Designing a nanobody against a bacterial peptidase domain

A tryptophan, the only one in the target's sequence, lies on a strand of the binding site. The target is a peptidase S24/S26A/S26B/S26C domain-containing protein from Pseudomonadota, possibly one domain of it, and the binder is a nanobody. All structures and binding effects here are predicted by computation, not measured in a laboratory.

Target sequence: MLNIIKVQGNSMLPELTHGDFVVVSKLYRTLNVGDMVVAEHSTYACIIKRITQISKVKGLLLSGDNKSSISSHQIGWVSKDDIWGKVRLKVKS

Starting nanobody: QVQLVESGGGLVQPRGSLRLSCAASGFTSNILAMSWYRQAPGKEREMVSTIRREDGSTNYSDSVKGRFTISRDNAKNTVYLHMNSLKPEDTAVYYCNAMGFVGSPWGQGTQVTVSS

The predicted pose of the binder on its target:
Amino acid sequence: MLNIIKVQGNSMLPELTHGDFVVVSKLYRTLNVGDMVVAEHSTYACIIKRITQISKVKGLLLSGDNKSSISSHQIGWVSKDDIWGKVRLKVKS
Amino acid sequence: QVQLVESGGGLVQPRGSLRLSCAASGFTSNILAMSWYRQAPGKEREMVSTIRREDGSTNYSDSVKGRFTISRDNAKNTVYLHMNSLKPEDTAVYYCNAMGFVGSPWGQGTQVTVSS
């Protein structure tokens, strides 16, 4: 199943601006380091970030692609159950 | 744009009840889930409850399970948080949020104060 996540404002992703969107899918067998995902974070709500580490015990460690992003330390570990999907396509402007 | 407006906060006594409302307008067809968050003084904002649009499934933080109920009225694009057995620890500003959007600023929220 595919979902669209719309970008509002200009601060969440370095390469995405207001009016952009991403297409996400739950159709995957695994989540891997390097995948970009949309997650519902317990503090930051809906975020789009890249998986940098995977732990069977702790879950997924997420990070942005540039220095302006919320740090992995601030985000912490995210459960696989909080992943809404893998980003398949970024649609600019 | 989607616009979310919280209301229904107030001052209540311990063990009291309160109903919060979150009305959505604008591009509501893109909303995949609606969530309540809260922020108490000196603490980080924390998720309270979520209701998914597709199947109406709900999730609750451990601190509110059994006391709070999230519900929705799809005809009005409105989500409610029914808060029962309120405790002083529930004192916070309550915010709603819509899954399906990123980068939206948080609104002003609605203050809930549980007095002693």

Numbering runs sequentially along each chain. Every substitution is made in the nanobody, on the best design so far, which we call the template. At the start, the nanobody's CDR3 loop pairs backbone to backbone with the target's Lys6 and Gln8, CDR1 and CDR2 rest on the target's Trp84, and the framework meets the target's stretch from His41 to Ala45.

Candidate 1 combines Asn97Arg, Phe101Arg and Gly103Met in CDR3. Binding-wise, it is predicted to be severely impaired. No reliable pose emerges, so we can reason only from the old contacts. Phe101 lies against the target's Lys6 and Gln8, and an arginine there may be repelled by the lysine. The other two changes add bulk where contact was faint.

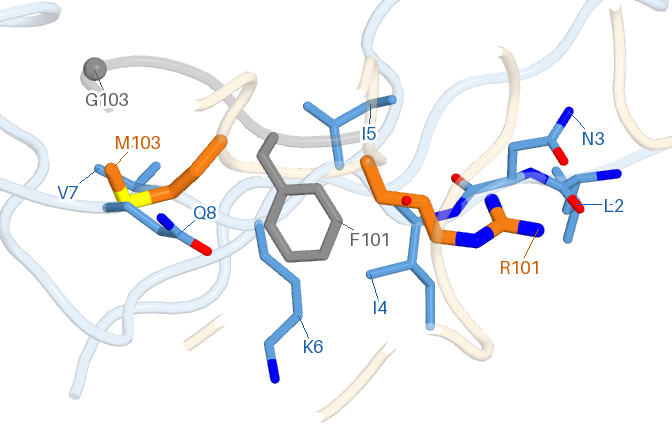
Phe101Arg and Gly103Met overlaid on the template's pose near target residues Leu2 to Gln8, with old side chains gray, new ones orange and target residues blue. Only one of the repeated predictions is pictured each time, with dashes for its possible hydrogen bonds; only those that persist from model to model count as bonds in the text.

Candidate 2 carries Phe101Tyr and Ser104Gly. Predicted affinity stays about the same, and the template stands. Tyr101 keeps the contact with the target's Lys6 but leaves Gln8, while Gly104 gives up the serine's hydrogen bonds to Gln8. The binder's Val2 also loses its bond to Gln8, but Gly103 gains a backbone bond with the target's Cys46, which may compensate.

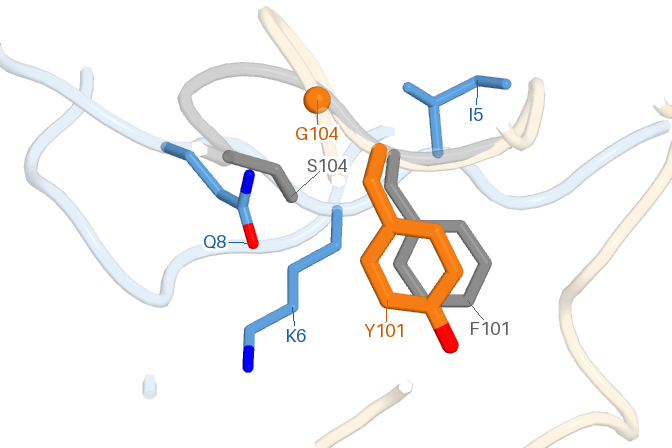
Phe101Tyr and Ser104Gly beside the target's Ile5, Lys6 and Gln8.

Candidate 3 brings Thr50His and Arg52Phe to CDR2 and Gly100Phe to CDR3. The modelled complex binds far less tightly than the template's and has no dependable pose. In the template, Thr50 hydrogen-bonds to the target's Glu40, Arg52 rests on Trp84, and Gly100 pairs with the backbone of Lys6. Removing the positive charge near the target's Lys26 might help, but three new rings may simply not fit.

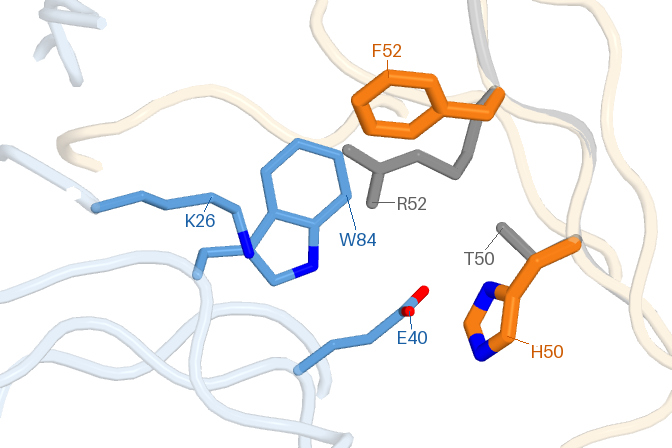
Arg52Phe and Thr50His overlaid on the template's pose near the target's Lys26, Glu40 and Trp84.

Candidate 4 makes Asn97Ile and Val102Ile. The model suggests that these leave affinity roughly where it was, so neither is kept. Ile97 now packs against the target's Ala45. Ile102 preserves the valine's backbone bonds and its hydrophobic contacts with the target's Ile5, Met12, Cys46 and Ile48, though not Val7. This patch appears to tolerate an extra carbon.

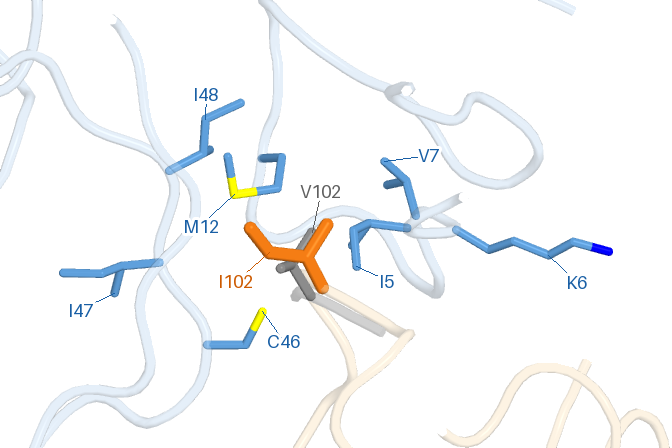
Val102Ile among the target's Ile5, Val7, Met12, Cys46 and Ile48.

Candidate 5 pairs Phe101Ser with Gly103Asn. Binding-wise, it is predicted to be impaired. Both new residues hydrogen-bond to the target's Gln8, and Asn103 pairs with the backbone of Cys46. Meanwhile, the binder's Val2, Asn30 and Ala33 lose their contacts with Gln8, Lys6 and Trp84, respectively. New hydrogen bonds need not pay, since polar groups must shed water to form them.

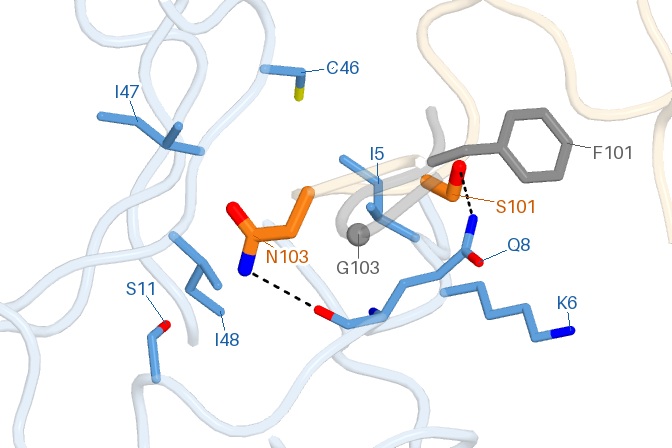
Phe101Ser and Gly103Asn near the target's Lys6, Gln8, Ser11 and Cys46.

Candidate 6 has Asn30Gln in CDR1 and Gly103Arg in CDR3. Predicted affinity goes down sharply, and no trustworthy complex is found. Asn30 had touched the target's Lys6, while Gly103 only skimmed Gln8, Gly9, Ser11 and Met12. A glycine with little contact can still matter, perhaps because it allows a close approach or an unusual backbone bend.

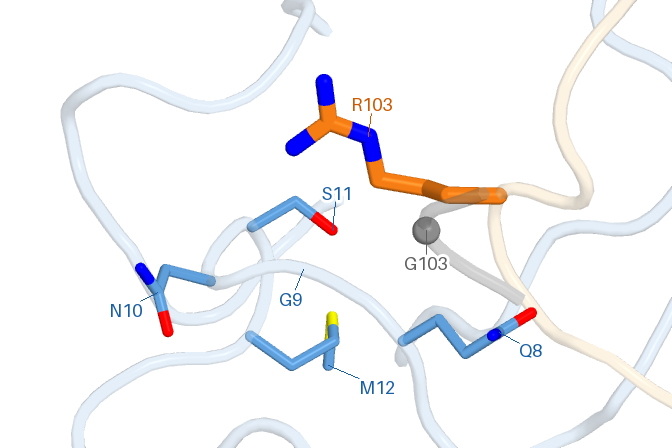
Gly103Arg beside target residues Gln8 to Met12.

Candidate 7 alters CDR1 with Asn30His, Ala33Trp and Ser35Lys. The complex is computed to bind much less tightly than the template's, with its geometry uncertain. Of the old residues, Asn30 meets the target's Lys6, Ala33 sits against Trp84 and Ser35 hydrogen-bonds to Glu40. A lysine could in principle pair with that glutamate, but replacing two small side chains with large ones probably crowds the interface.

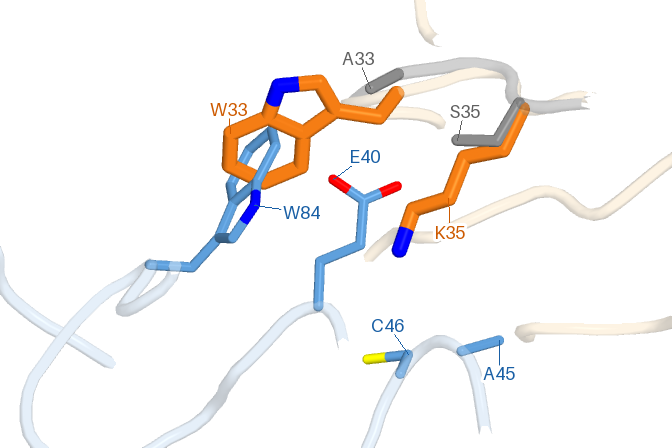
Ala33Trp and Ser35Lys overlaid on the template's pose near the target's Glu40, Ala45, Cys46 and Trp84.

Candidate 8 introduces Asn30Phe, Asp55Ser and Phe101Tyr. The model suggests that these leave affinity higher than before, and all three enter the template. Phe30 keeps the contact with the target's Lys6 and extends to Ile4, a good chemical match for a nonpolar ring. Tyr101 stays on Lys6, and position 55 in CDR2 has no lasting contact before or after. Phe30 is a plausible source of the gain, although it is not tested alone.

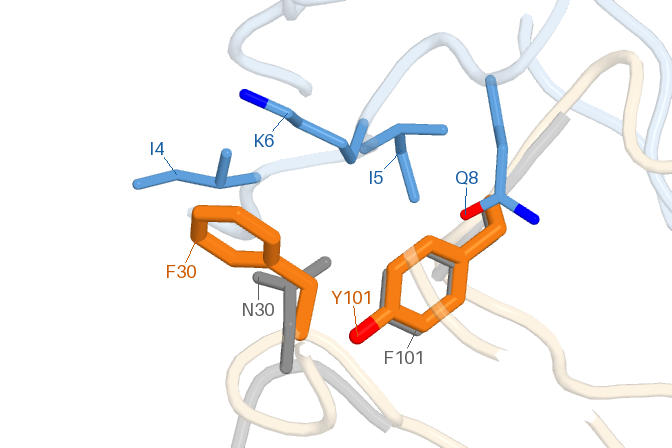
Phe101Tyr and Asn30Phe beside the target's Ile4, Ile5, Lys6 and Gln8.

Candidate 9 applies Phe30Val, Ser35His and Thr50Tyr. Binding-wise, the prediction is a large impairment. Val30 no longer reaches the target's Ile4 or Lys6, so being hydrophobic seems insufficient here. His35 merely grazes the target's Glu40, to which the serine was hydrogen-bonded, and Tyr50 loses the threonine's faint contact with it. The binder's Ala33 also comes away from Trp84.

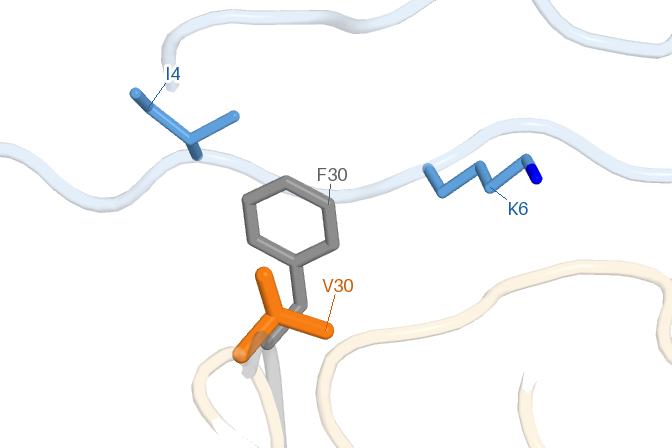
Phe30Val beside the target's Ile4 and Lys6.

Candidate 10 rewrites CDR3 with Tyr101Ala, Val102Tyr and Gly103Ala. Predicted affinity drops steeply, and the binder cannot be placed reliably. The ring that covered the target's Lys6 is gone, and Gly103 acquires a methyl group. Tyrosine may also be too large for the valine's place among the target's Ile5, Met12, Cys46 and Ile48, where a misfit would endanger the backbone pairing too.

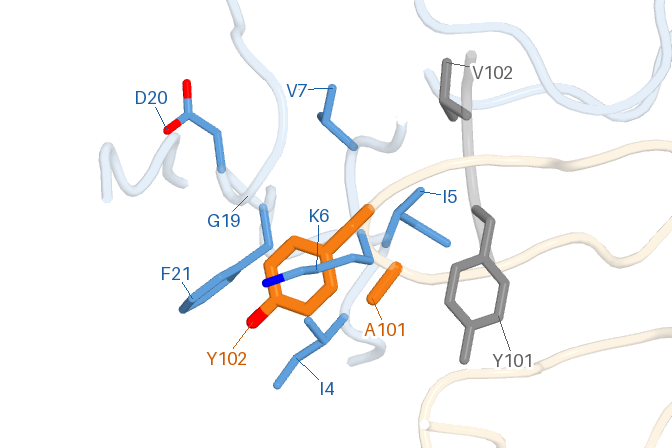
Val102Tyr and Tyr101Ala overlaid on the template's pose near target residues Ile4 to Val7 and Gly19 to Phe21.

Candidate 11 joins Arg52Asn to Met99Arg. The modelled complex binds far less tightly than the template's, again without a settled pose. Both original side chains lie on the target's Trp84, and Met99 also touches Glu40 and Cys46. Asparagine may be too short to reach the tryptophan, while Arg99 puts a charge into a partly nonpolar spot, a cost that the nearby glutamate may not repay.

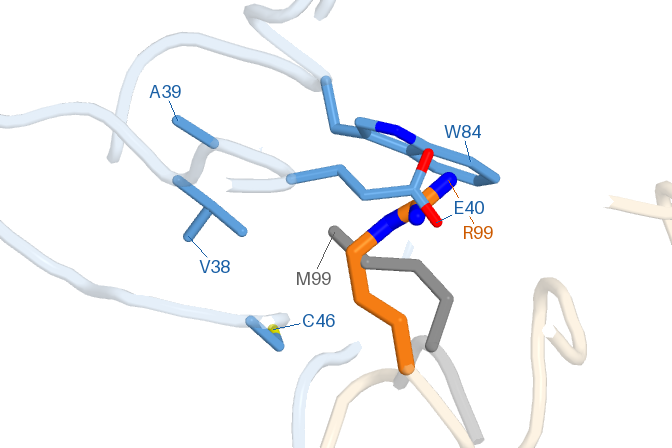
Met99Arg overlaid on the template's pose near the target's Val38, Glu40, Cys46 and Trp84.

Candidate 12 carries Ala33Gly and Val102Ile. The model suggests that affinity ends up higher than before, and both substitutions are carried forward. Ile102 retains the valine's contacts and adds the target's Val38. Gly33 gives up the contact with Trp84, and the target's Glu40 trades its hydrogen bond with Ser35 for one with the backbone of Gly100. Since Val102Ile brought no predicted gain in the company of Asn97Ile, context seems to matter. Trimming residue 33 may let the binder settle differently.

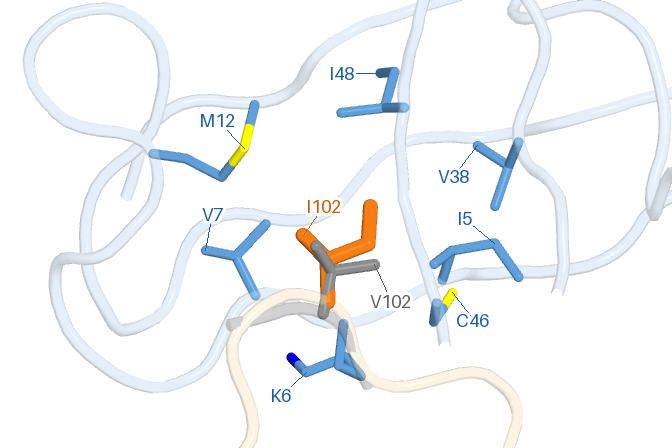
Val102Ile among the target's Ile5, Met12, Val38, Cys46 and Ile48.

Candidate 13 makes Phe30Gln, Leu32Ile and Ser104Gln. Binding-wise, it is expected to be greatly impaired. With no credible pose, the old contacts are our only guide. A polar chain replaces the ring on the target's Ile4 and Lys6, and isoleucine, branching closer to the backbone, may not reproduce the leucine's fit against Asn3 and Trp84. Ser104 had only been brushing the target's Gln8.

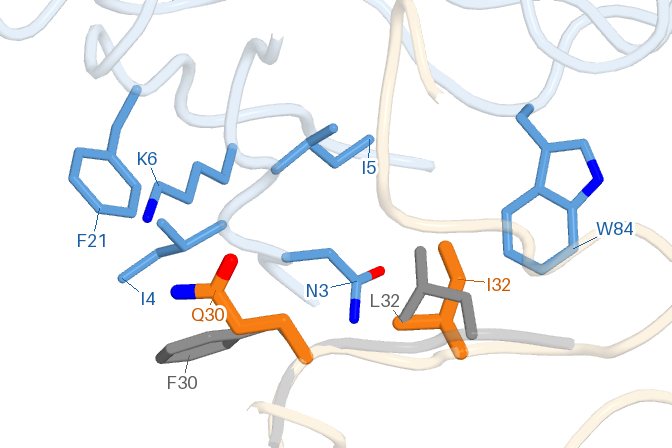
Leu32Ile and Phe30Gln near the target's Asn3, Ile4, Lys6 and Trp84.

Candidate 14 combines Phe30Asp, Asn97Val and Met99Ala. Predicted affinity goes down a long way, and the pose is unresolved. Aspartate might attract the target's Lys6, but it is a poor partner for Ile4. Alanine probably cannot span the target's Glu40 and Trp84 as Met99 does. Asn97 had hardly any contact to lose, so the missing nonpolar bulk is the likelier cause.

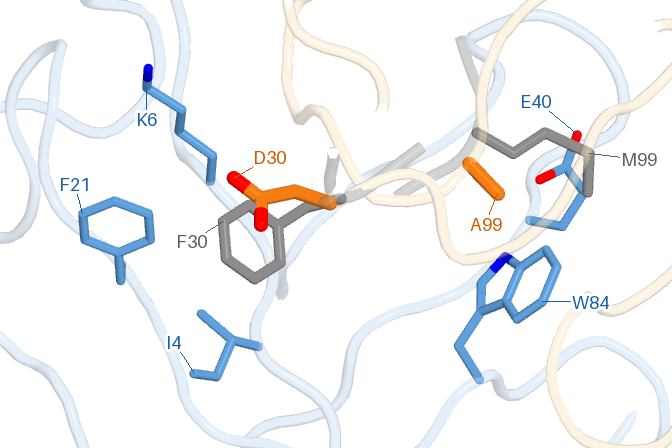
Met99Ala and Phe30Asp near the target's Ile4, Lys6, Glu40 and Trp84.

Candidate 15 has Tyr101Phe and Gly103Gln. The complex is predicted to bind much less tightly than the template's. Phe101, the starting residue, rests on the target's Lys6 just as tyrosine does, so suspicion falls on Gln103. It gains contacts with the target's Ser11 and Met12, including a hydrogen bond to the Met12 backbone, but the bond from Gly100 to the target's Glu40 disappears. The new side chain may displace the loop.

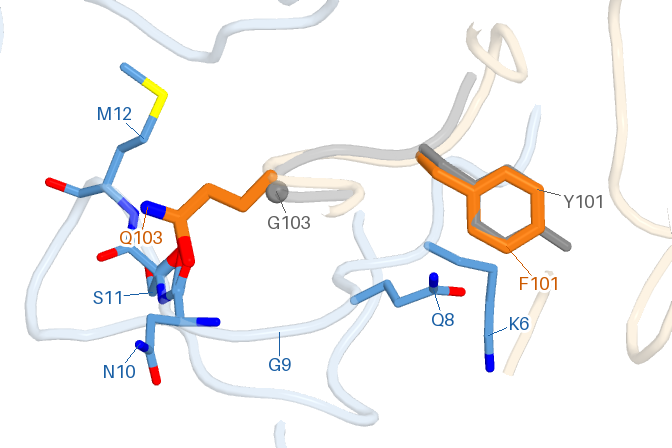
Gly103Gln and Tyr101Phe beside the target's Lys6 and Gln8 to Met12.

Candidate 16 changes the end of CDR3 with Ser104Gly and Pro105Leu. The model suggests that the pair leaves affinity higher than before, and both are kept. Each new residue only brushes the target's Gln8, against which the proline had packed, and the binder's Gln1 and Val2 let go of His18 and Gln8. As in candidate 2, Gly103 gains a backbone bond with the target's Cys46. A more flexible loop may seat better, though the contacts alone do not explain the gain.

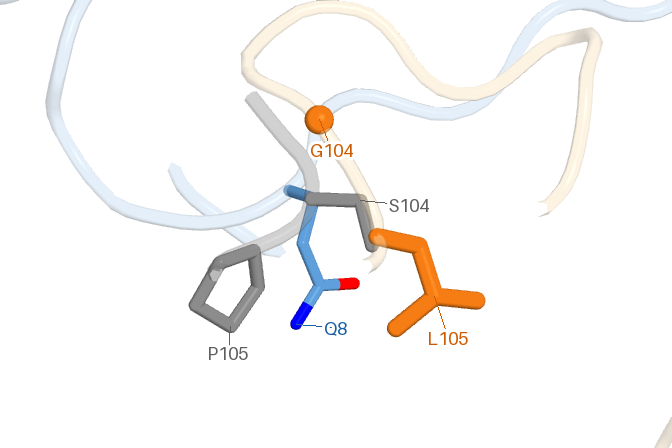
Ser104Gly and Pro105Leu beside the target's Gln8.

This last template is the best design overall, with a confidently modelled interface and predicted binding far better than at the start. It carries Asn30Phe, Ala33Gly, Asp55Ser, Phe101Tyr, Val102Ile, Ser104Gly and Pro105Leu.

Final nanobody: QVQLVESGGGLVQPRGSLRLSCAASGFTSFILGMSWYRQAPGKEREMVSTIRRESGSTNYSDSVKGRFTISRDNAKNTVYLHMNSLKPEDTAVYYCNAMGYIGGLWGQGTQVTVSS

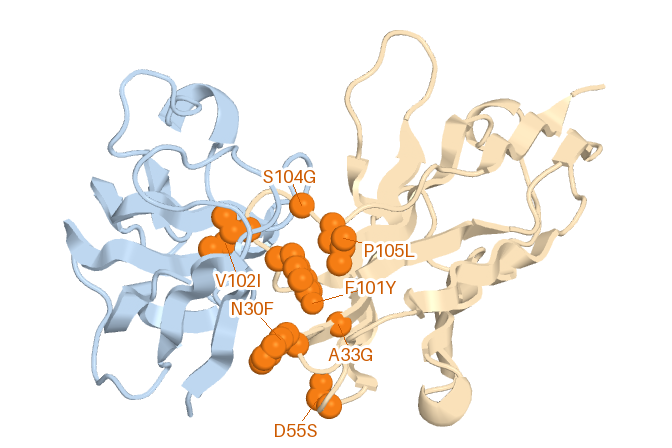
The whole final complex, with the target pale blue, the binder pale orange and side chains that differ from the start as orange spheres.

What, then, does this target want? The predictions favor a CDR3 whose backbone pairs with the target's Lys6, Gln8 and Cys46, built from glycine at 100, an aromatic ring at 101 over Lys6, a branched aliphatic side chain at 102 against Ile5, Val7, Val38 and Ile48, and glycine at 103. They also favor phenylalanine at 30 over the target's Ile4 and Lys6, and keeping Leu32, Arg52 and Met99 around its Trp84. The framework's Tyr37, Glu44, Met47 and Trp106 hold the target's stretch from His41 to Ala45, though none is varied here.

The predictions disfavor any side chain at 103, bulk at 33, 35, 50 or 100, a large ring at 102, and giving up the nonpolar side chains at 30, 99 and 101. Because every candidate changes several residues, these preferences remain inferences. Taken together, they favor close backbone pairing and well-fitted nonpolar contacts over extra side-chain hydrogen bonds or charges.